Mutating an antibody against a Fis family transcriptional regulator

Our target was a bacterial transcriptional regulator of the Fis family, or possibly one domain of it. The site spanned a helical face of hydrophobic and basic residues, a neighbouring strand, and a loop near the amino terminus. The binder was an antibody Fv.

Target sequence: MNNDLTDQVMTKEELLERAKTLATPIDFENLIADGILKKKGAGYVILDMNRLPEHAKSQIIGCSEGTVKFSKSTKSAQKLVDKLSK

Starting antibody: VH: QVQLPESGPRLVKPSETLSLTCSVSGESPIFSLIYFTWIRQHPGKGLEWIGNIKNFWKIYYSPSLKTRLTISIDTSKNQFYLRLNSATAADTAVYYCARIEETVDIDELTEHKKAVWGQGTTVTVSS VL: DIVMTQSPLSLPVTPGEPASISCRSSQSLLYSNGNNYLDWYLQKPGQSPQLLIYLASNRASGVPDRFSGSGSGTYFTLKISRVEAEDVGVYYCMQSLQSLFTFGQGTKVEIK

Here is the predicted structure of the unmutated complex.
Amino acid sequence: MNNDLTDQVMTKEELLERAKTLATPIDFENLIADGILKKKGAGYVILDMNRLPEHAKSQIIGCSEGTVKFSKSTKSAQKLVDKLSK
Amino acid sequence: QVQLPESGPRLVKPSETLSLTCSVSGESPIFSLIYFTWIRQHPGKGLEWIGNIKNFWKIYYSPSLKTRLTISIDTSKNQFYLRLNSATAADTAVYYCARIEETVDIDELTEHKKAVWGQGTTVTVSS
Amino acid sequence: DIVMTQSPLSLPVTPGEPASISCRSSQSLLYSNGNNYLDWYLQKPGQSPQLLIYLASNRASGVPDRFSGSGSGTYFTLKISRVEAEDVGVYYCMQSLQSLFTFGQGTKVEIK
């Protein structure tokens, strides 16, 4: 029963969860050992998309010739987590 | 105001593959959902969505075109691609590429949207 | 997929007067975050489409304040408070709730 729209894009809780996801470090060593990723040049081949964690999927920033590149820094996302957690 | 140039053959014979390339430029904001999109417009008709790549890896195809359609992107080349196999006269249209970007402003906690379209290229499928 | 239906399909206008275009979706476009994922585009003669309104009611950058959007759920309206000659073209609504985007049929706005 909420026909009146607000201008809010995301709830503070939703934005915080997205920021936490973007701030979560990717454990590349374990993902490679588990057969989920394979290092190739400056990027990675995704061997099993279904087992790739959601935070890793959210951090894909590019692709080329069958490889993906992940974000190199989580600092901006962590700053947002800190801001929203107050 | 910023446009995404499309290129590719303007005349395609029936049964051959329609191939287009879109030059994509711009930065990848951290808190963005980015859709690289192909749209077409048949002569005298409205806009028809063809497919998207969401966030560089998640691909969505129009159900009516899915069996013939391949969409891909190479960010190292700033290029976004369309291939439509087994072309027919029904595929004659103006083809647009677009970058549709949904961004969260972290200071205002608001969602914003931008859309940049190419100028369009006419593809004719004819004998 | 979500079917978008516009009315009217043709809208002759007199400059200086208001204009209104409606768009109906076969499914609710209201998401749990309170946003309606309905956008409005204008395609001026000989040009590519350009974004006018996003998320039902937000004007895109550079869009004059005579354009306004409203509505929620399955019914949306685009209004032009005072039509100018440069506003002619075809107006499209589009849903972006699902990643399988769909457009309305278009409303052709032209000067009487």
């Amino acid at each position: 029963m909420n026909n009146d729209l607000t201008d809010q894009v995301m709830t503070k809780e939703e934005l915080l969860e997205r920021a936490k996801t973007l701030a979560t470090p990717i454990d590349f060593e374990n993902l490679i050992a588990d057969g989920i990723l394979k290092k190739k040049g400056a990027g990675y081949v995704i061997l099993d998309m279904n087992r790739l964690p959601e935070h890793a999927k959210s951090q894909i920033i590019g692709c080329s010739e069958g490889t993906v590149k992940f974000s190199k820094s989580t600092k901006s996302a962590q700053k947002l987590v800190d801001k929203l957690s107050k | 105001q910023v446009q995404l140039p499309e290129s590719g053959p303007r005349l395609v014979k029936p049964s051959e593959t329609l191939s287009l390339t879109c030059s994509v430029s711009g930065e990848s904001p951290i808190f963005s959902l980015i859709y690289f999109t192909w749209i077409r417009q048949h002569p005298g008709k409205g806009l028809e969505w063809i497919g998207n790549i969401k966030n560089f890896w998640k691909i969505y195809y129009s159900p009516s075109l899915k069996t013939r359609l391949t969409i891909s992107i190479d960010t190292s080349k700033n290029q976004f691609y369309l291939r439509l196999n087994s072309a027919t006269a029904a595929d004659t249209a103006v083809y647009y590429c677009a970058r549709i970007e949904e961004t969260v402003d972290i200071d205002e906690l608001t969602e914003h949207k931008k859309a940049v379209w190419g100028q369009g290229t006419t593809v004719t499928v004819s004998s | 997929d979500i079917v978008m239906t516009q009315s009217p399909l043709s809208l002759p206008v007199t400059p200086g007067e208001p204009a209104s275009i409606s768009c109906r979706s076969s499914q609710s476009l209201l998401y749990s975050n309170g946003n309606n994922y309905l956008d409005w585009y204008l395609q001026k003669p000989g040009q590519s489409p350009q974004l006018l309104i996003y998320l039902a009611s937000n004007r895109a950058s550079g869009v004059p304040d005579r354009f306004s959007g409203s509505g929620s759920g399955t019914y949306f309206t685009l209004k032009i408070s005072r039509v100018e000659a440069e506003d002619v073209g075809v107006y499209y609504c589009m849903q972006s709730l699902q990643s399988l985007f769909t457009f309305g049929q278009g409303t052709k706005v032209e000067i009487k």

Nothing was measured: all structures and effects on binding were model predictions. Residues are numbered sequentially along each chain, not by an antibody scheme.

At the outset, heavy-chain CDR-H1 and CDR-H3 covered the helices, CDR-H2 and nearby framework met the strand, and light-chain CDR-L1 reached the loop. A script made each mutant from the current lead, initially this antibody, and each was compared with that lead.

1. Changing heavy-chain Leu33 to Gly and Leu109 to Ile gave a mutant that ranked worse. Leu33, in CDR-H1, had rested against target Arg18, and glycine kept no stable contact. Leu109, in CDR-H3, had packed against target Leu15 and Leu84, which the differently branched isoleucine only grazed. Contacts appeared at target Asp4 and Leu5, while some framework contacts with the strand disappeared. Lost packing at either position could have been responsible.

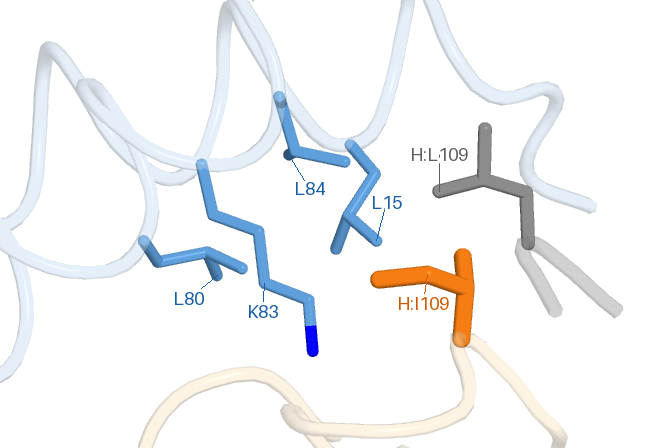
Heavy-chain Leu109 to Ile is shown near target Leu15 and Leu84, with the old side chain gray, the new one orange and target residues blue. The close-ups each come from a single predicted structure, whose polar contacts are dashed; only those that persist from model to model count as bonds in the text.

2. With heavy-chain Phe56 to Leu and light-chain Asn33 to Ile, the modelled interaction got far weaker. The Phe56 ring, in CDR-H2, had lain across target Ile60, Ile61 and Gly62, and Asn33, in CDR-L1, had touched target Met10. The mutant could not be placed reliably. A flat ring may cover the backbone beside a glycine better than leucine can, although the two mutations were not separated.

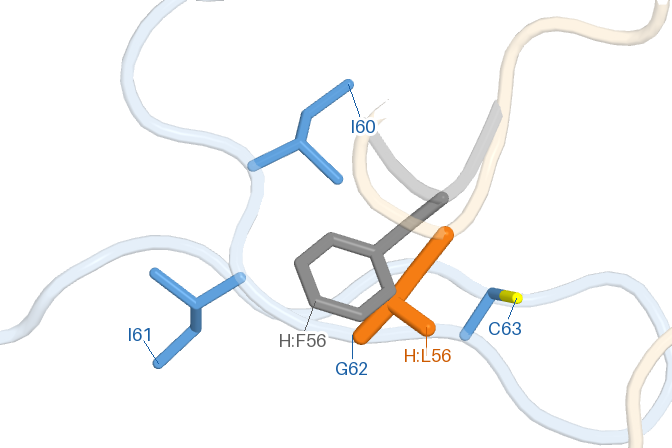
Heavy-chain Phe56 to Leu is overlaid on the earlier pose beside target Ile60 through Cys63.

3. Heavy-chain Leu33 to Arg, paired with Glu111 to Asp in CDR-H3, ranked far worse. No dependable pose emerged. Glu111 had only brushed target Val9, whereas Leu33 had lain against target Arg18. Repulsion between the two arginines was therefore a plausible, unproven cause.

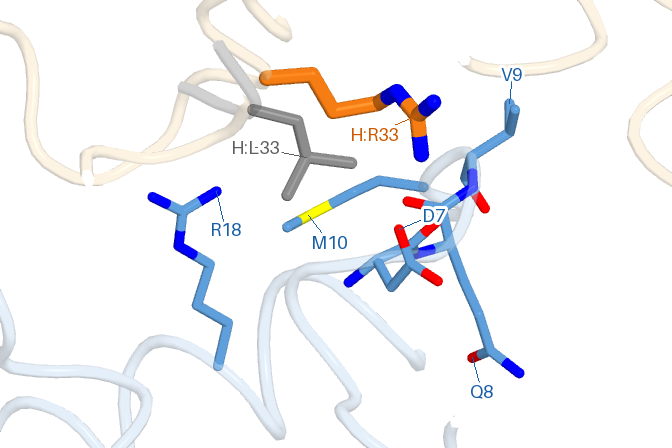
Heavy-chain Leu33 to Arg appears with target Arg18 and Asp7 through Met10.

4. The heavy-chain combination of Ile30 to Leu, Phe56 to Leu and Glu111 to Trp was predicted to be strongly deleterious. Ile30, in CDR-H1, had lightly touched target Arg18, Leu22 and Ser76, and the new contacts were too uncertain to read. Removing the Phe56 ring was again a suspect, though a bulky tryptophan near target Val9 might also have interfered.

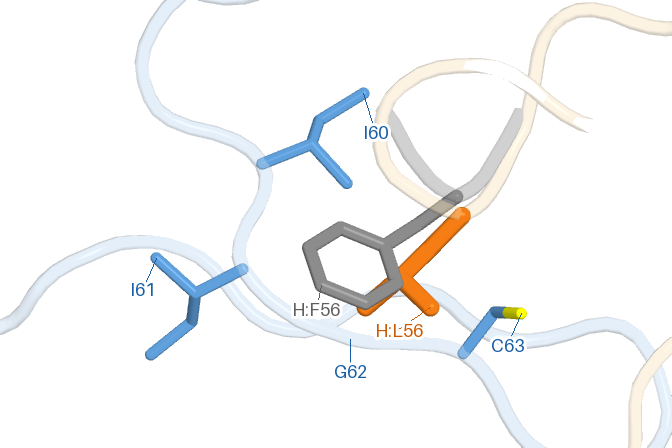
Heavy-chain Phe56 to Leu is superimposed on the earlier pose, with target Ile60 through Cys63.

5. A mutant carrying heavy-chain Ser28 to Thr and Asp107 to Tyr, plus light-chain Asn36 to Tyr, ranked far worse. Its position on the target was unresolved. Neither Ser28 nor Asn36 had made a lasting contact, but Asp107, in CDR-H3, had formed a salt bridge with target Lys83. Neutral tyrosine cannot supply that charge, which suggested the likeliest explanation.

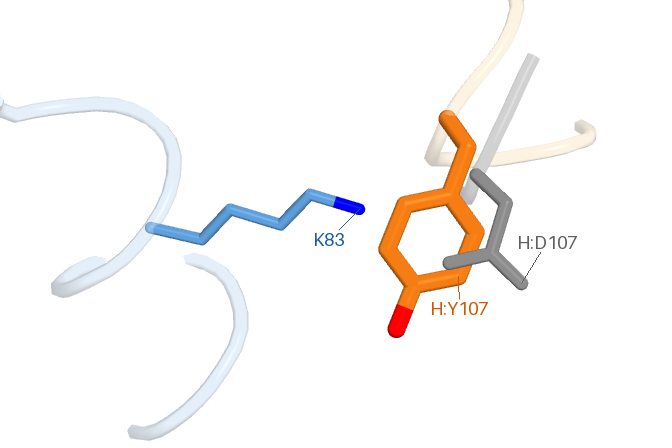
Heavy-chain Asp107 to Tyr is laid onto the earlier pose beside target Lys83.

6. Heavy-chain Ser28 to Thr, together with light-chain Leu30 to Ile and Asn35 to Arg, was predicted to be beneficial. None of the original residues had engaged the target consistently. Now the long Arg35 side chain reached from CDR-L1 to pack against target Met10, heavy-chain Thr28 grazed target Ile61, and light-chain Ile30 stayed out of contact. Arginine's reach may have helped, but its effect was not isolated. All three mutations entered the current lead.

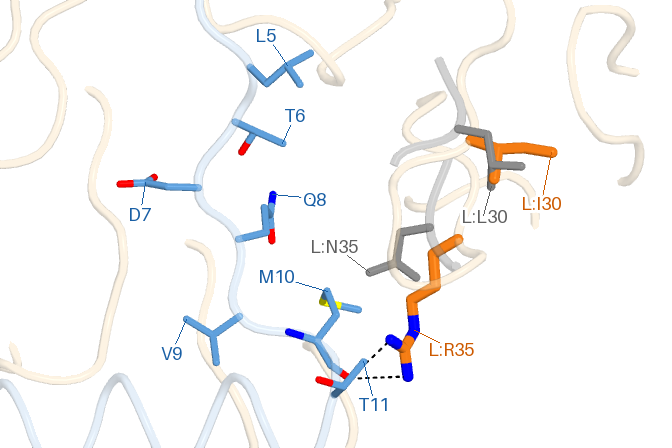
Light-chain Asn35 to Arg and Leu30 to Ile are shown with target Leu5 through Thr11.

7. On its own, heavy-chain Phe31 to Arg made the modelled interaction weaker. This CDR-H1 ring had nestled among target Leu15, Arg18, Ala19, Leu22 and Leu80, whereas arginine only skimmed Leu80. A largely hydrophobic patch with a positive residue of its own was probably a poor home for another positive charge.

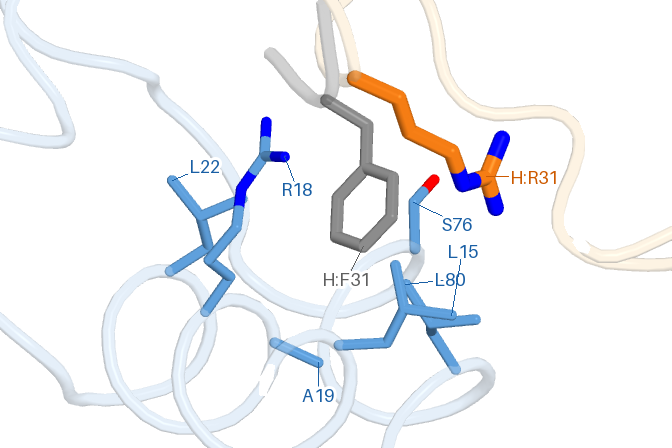
Heavy-chain Phe31 to Arg is drawn with target Leu15, Arg18, Ala19, Leu22 and Leu80.

8. Next came heavy-chain Tyr35 to Phe with light-chain Arg35 to Leu and Ser99 to Gly, and the mutant ranked worse. In a shifted pose, phenylalanine lost the tyrosine's faint contact with target Thr6, and leucine scarcely reached target Met10. Position 99, in CDR-L3, exchanged a backbone hydrogen bond with target Asp4 for a glancing contact with Gln8. Any of these losses could have contributed.

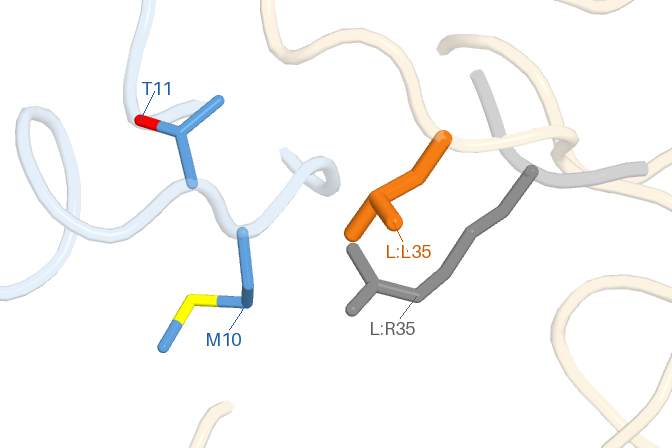
Light-chain Arg35 to Leu appears beside target Met10 and Thr11.

9. The single mutation of heavy-chain Phe56 to Gly was predicted to be strongly deleterious. It removed the side chain covering target Ile60, Ile61 and Gly62, and no reliable pose remained. This isolated the position's importance and fitted both leucine mutants: the aromatic ring probably anchored the antibody at the strand.

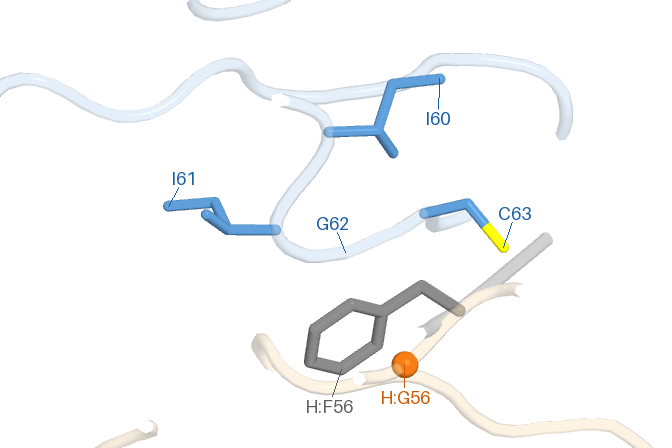
Heavy-chain Phe56 to Gly is shown with target Ile60 through Cys63.

10. Changing heavy-chain Phe31 to Met and Leu33 to Ser made the modelled interaction stronger. Flexible, hydrophobic methionine preserved the ring's packing against target Leu15, Arg18, Ala19 and Leu80, though not Leu22. Serine replaced leucine's packing against target Gln8 and Arg18 with a hydrogen bond to Arg18. Either mutation could have supplied the gain, and both were carried forward.

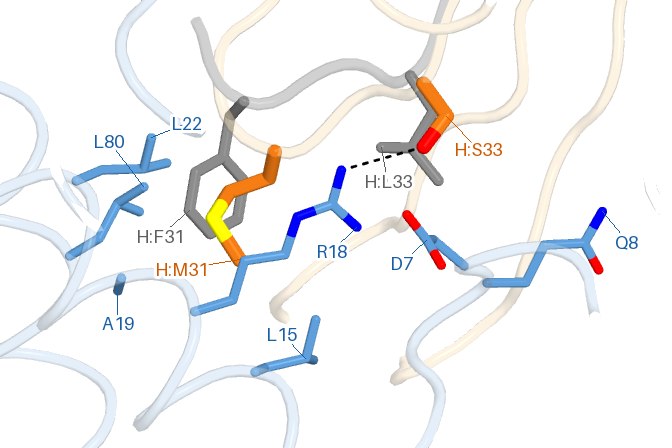
Heavy-chain Phe31 to Met and Leu33 to Ser appear with target Gln8, Leu15, Arg18, Ala19 and Leu80.

11. Heavy-chain Ser32 to Thr with Asp107 to Ser ranked far worse. The backbone of Ser32, in CDR-H1, had hydrogen-bonded to target Arg18, which threonine hardly touched. Ser107 lost the salt bridge with target Lys83. Both replacements of Asp107 had thus accompanied large setbacks, suggesting that its charge mattered, although neither was made alone.

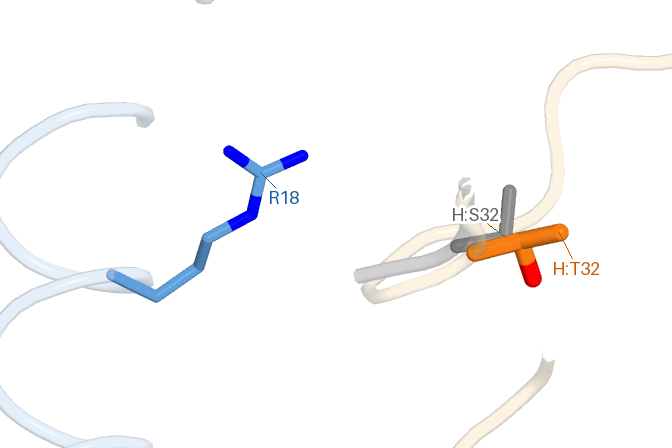
Heavy-chain Ser32 to Thr is drawn beside target Arg18.

12. Light-chain Ser99 to Gly, this time alone, ranked better and joined the current lead. The backbone hydrogen bond to target Asp4 vanished and the pose moved, also breaking a salt bridge between heavy-chain Lys54 and target Asp7. In return, heavy-chain Leu109 formed a backbone hydrogen bond with target Met10, while light-chain Arg35 bonded to the backbone of target Val9 and made a salt bridge with Glu14. Glycine's flexibility may have permitted this rearrangement. Mutant 8 had lacked that arginine, which might explain its different outcome.

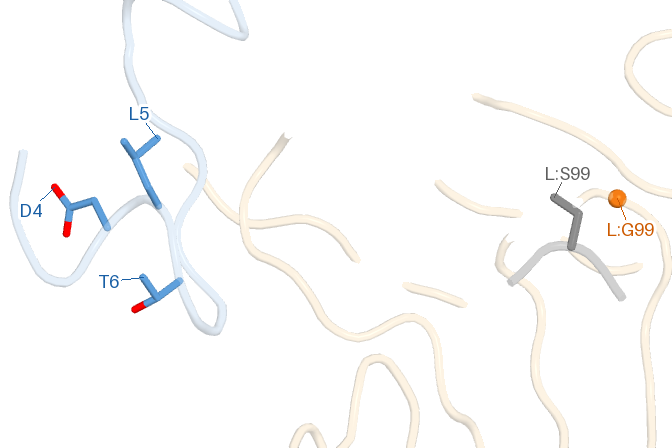
Light-chain Ser99 to Gly is shown with target Asp4, Leu5 and Thr6.

13. Heavy-chain Ile30 to Met was predicted to be about neutral, so the current lead kept isoleucine. Both side chains packed against target Ser76, Ala77 and Leu80, and methionine also reached Leu22 as the pose shifted. The added contact brought no evident advantage.

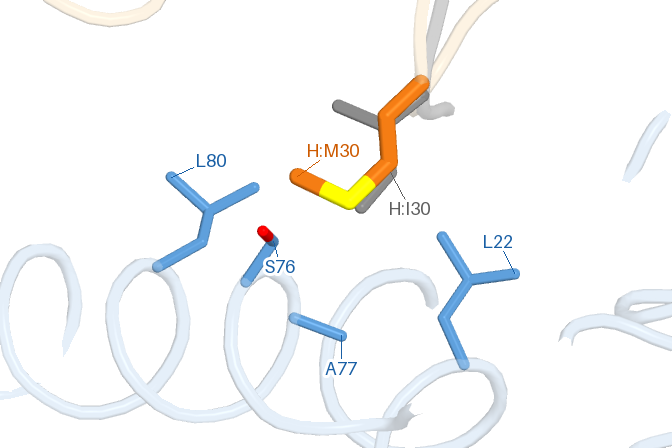
Heavy-chain Ile30 to Met appears with target Leu22, Ser76, Ala77 and Leu80.

14. After the mutation of light-chain Arg35 to Tyr, the modelled interaction got far weaker. Tyrosine hydrogen-bonded to the backbone of target Gln8 but gave up arginine's contacts with Val9, Met10 and Glu14. The antibody shifted, and heavy-chain contacts with target Ala19, Ser64 and Leu80 were lost too. Arginine's combination of length, charge and hydrogen-bond donors apparently helped hold the whole arrangement.

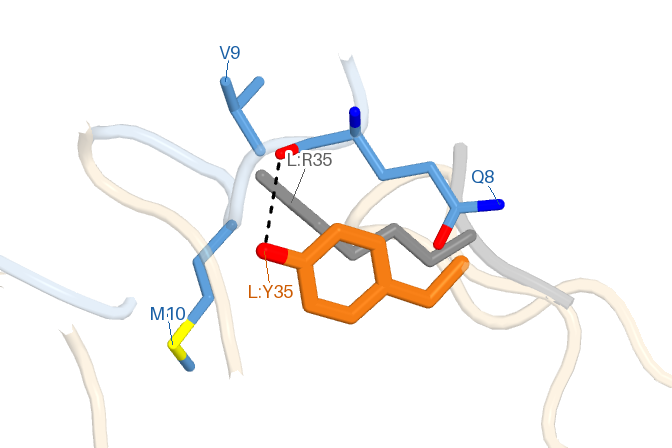
Light-chain Arg35 to Tyr is shown near target Gln8, Val9 and Met10, with the old binder overlaid on the new pose.

15. Heavy-chain Ile30 to Val and Leu109 to Val, combined with light-chain Ser57 to Asn, ranked far worse. The shorter Val30 lost the packing against target Ser76, Ala77 and Leu80. Val109 still touched target Leu15 but lacked the backbone bond to Met10, and Asn57, in CDR-L2, lost serine's hydrogen bond to target Gln8. The pose moved, and new polar contacts, including one with target Lys69, apparently did not compensate. No single mutation could be blamed.

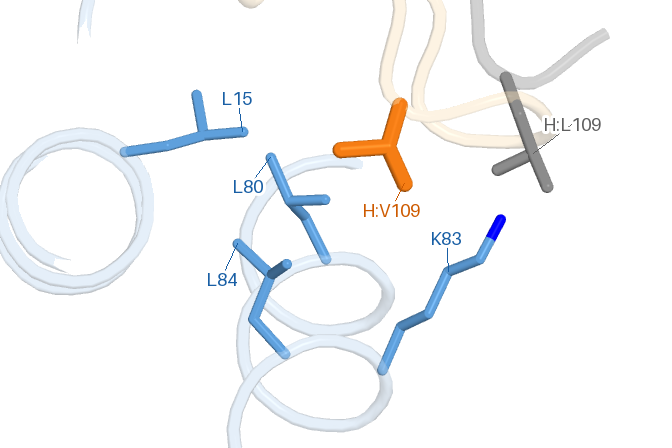
Heavy-chain Leu109 to Val is shown near target Leu15 and Leu84, with the old binder overlaid on the new pose.

The best design overall was mutant 12, which ranked far better than the start and had a confidently predicted interface. It carried heavy-chain Ser28 to Thr, Phe31 to Met and Leu33 to Ser, and light-chain Leu30 to Ile, Asn35 to Arg and Ser99 to Gly.

Final antibody: VH: QVQLPESGPRLVKPSETLSLTCSVSGETPIMSSIYFTWIRQHPGKGLEWIGNIKNFWKIYYSPSLKTRLTISIDTSKNQFYLRLNSATAADTAVYYCARIEETVDIDELTEHKKAVWGQGTTVTVSS VL: DIVMTQSPLSLPVTPGEPASISCRSSQSLIYSNGRNYLDWYLQKPGQSPQLLIYLASNRASGVPDRFSGSGSGTYFTLKISRVEAEDVGVYYCMQSLQGLFTFGQGTKVEIK

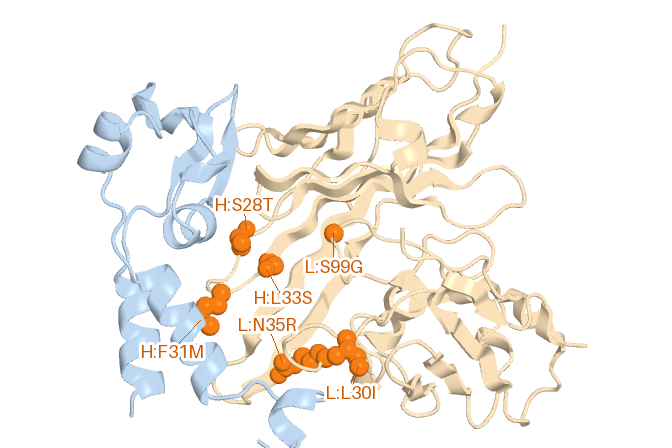
The whole final complex is shown with the target pale blue, the binder pale orange and side chains that differ from the start as orange spheres.

So what did this target want? On the heavy chain, the predictions favored an aromatic ring at 56 over the target strand, and hydrophobic side chains against the helices: isoleucine or methionine at 30, methionine at 31 and leucine at 109. With less direct evidence, they favored serines at 32 and 33 near target Arg18 and an acid at 107 facing target Lys83. Heavy-chain Trp57 and framework residues 74 to 76 also carried the interface but were never varied. On the light chain, the predictions favored arginine at 35, engaging target Val9, Met10 and Glu14, alongside glycine at 99.

They argued against positive charge at heavy-chain 31 and probably 33, against shrinking heavy-chain Phe56 or neutralizing Asp107, and against trading light-chain Arg35 for an uncharged side chain.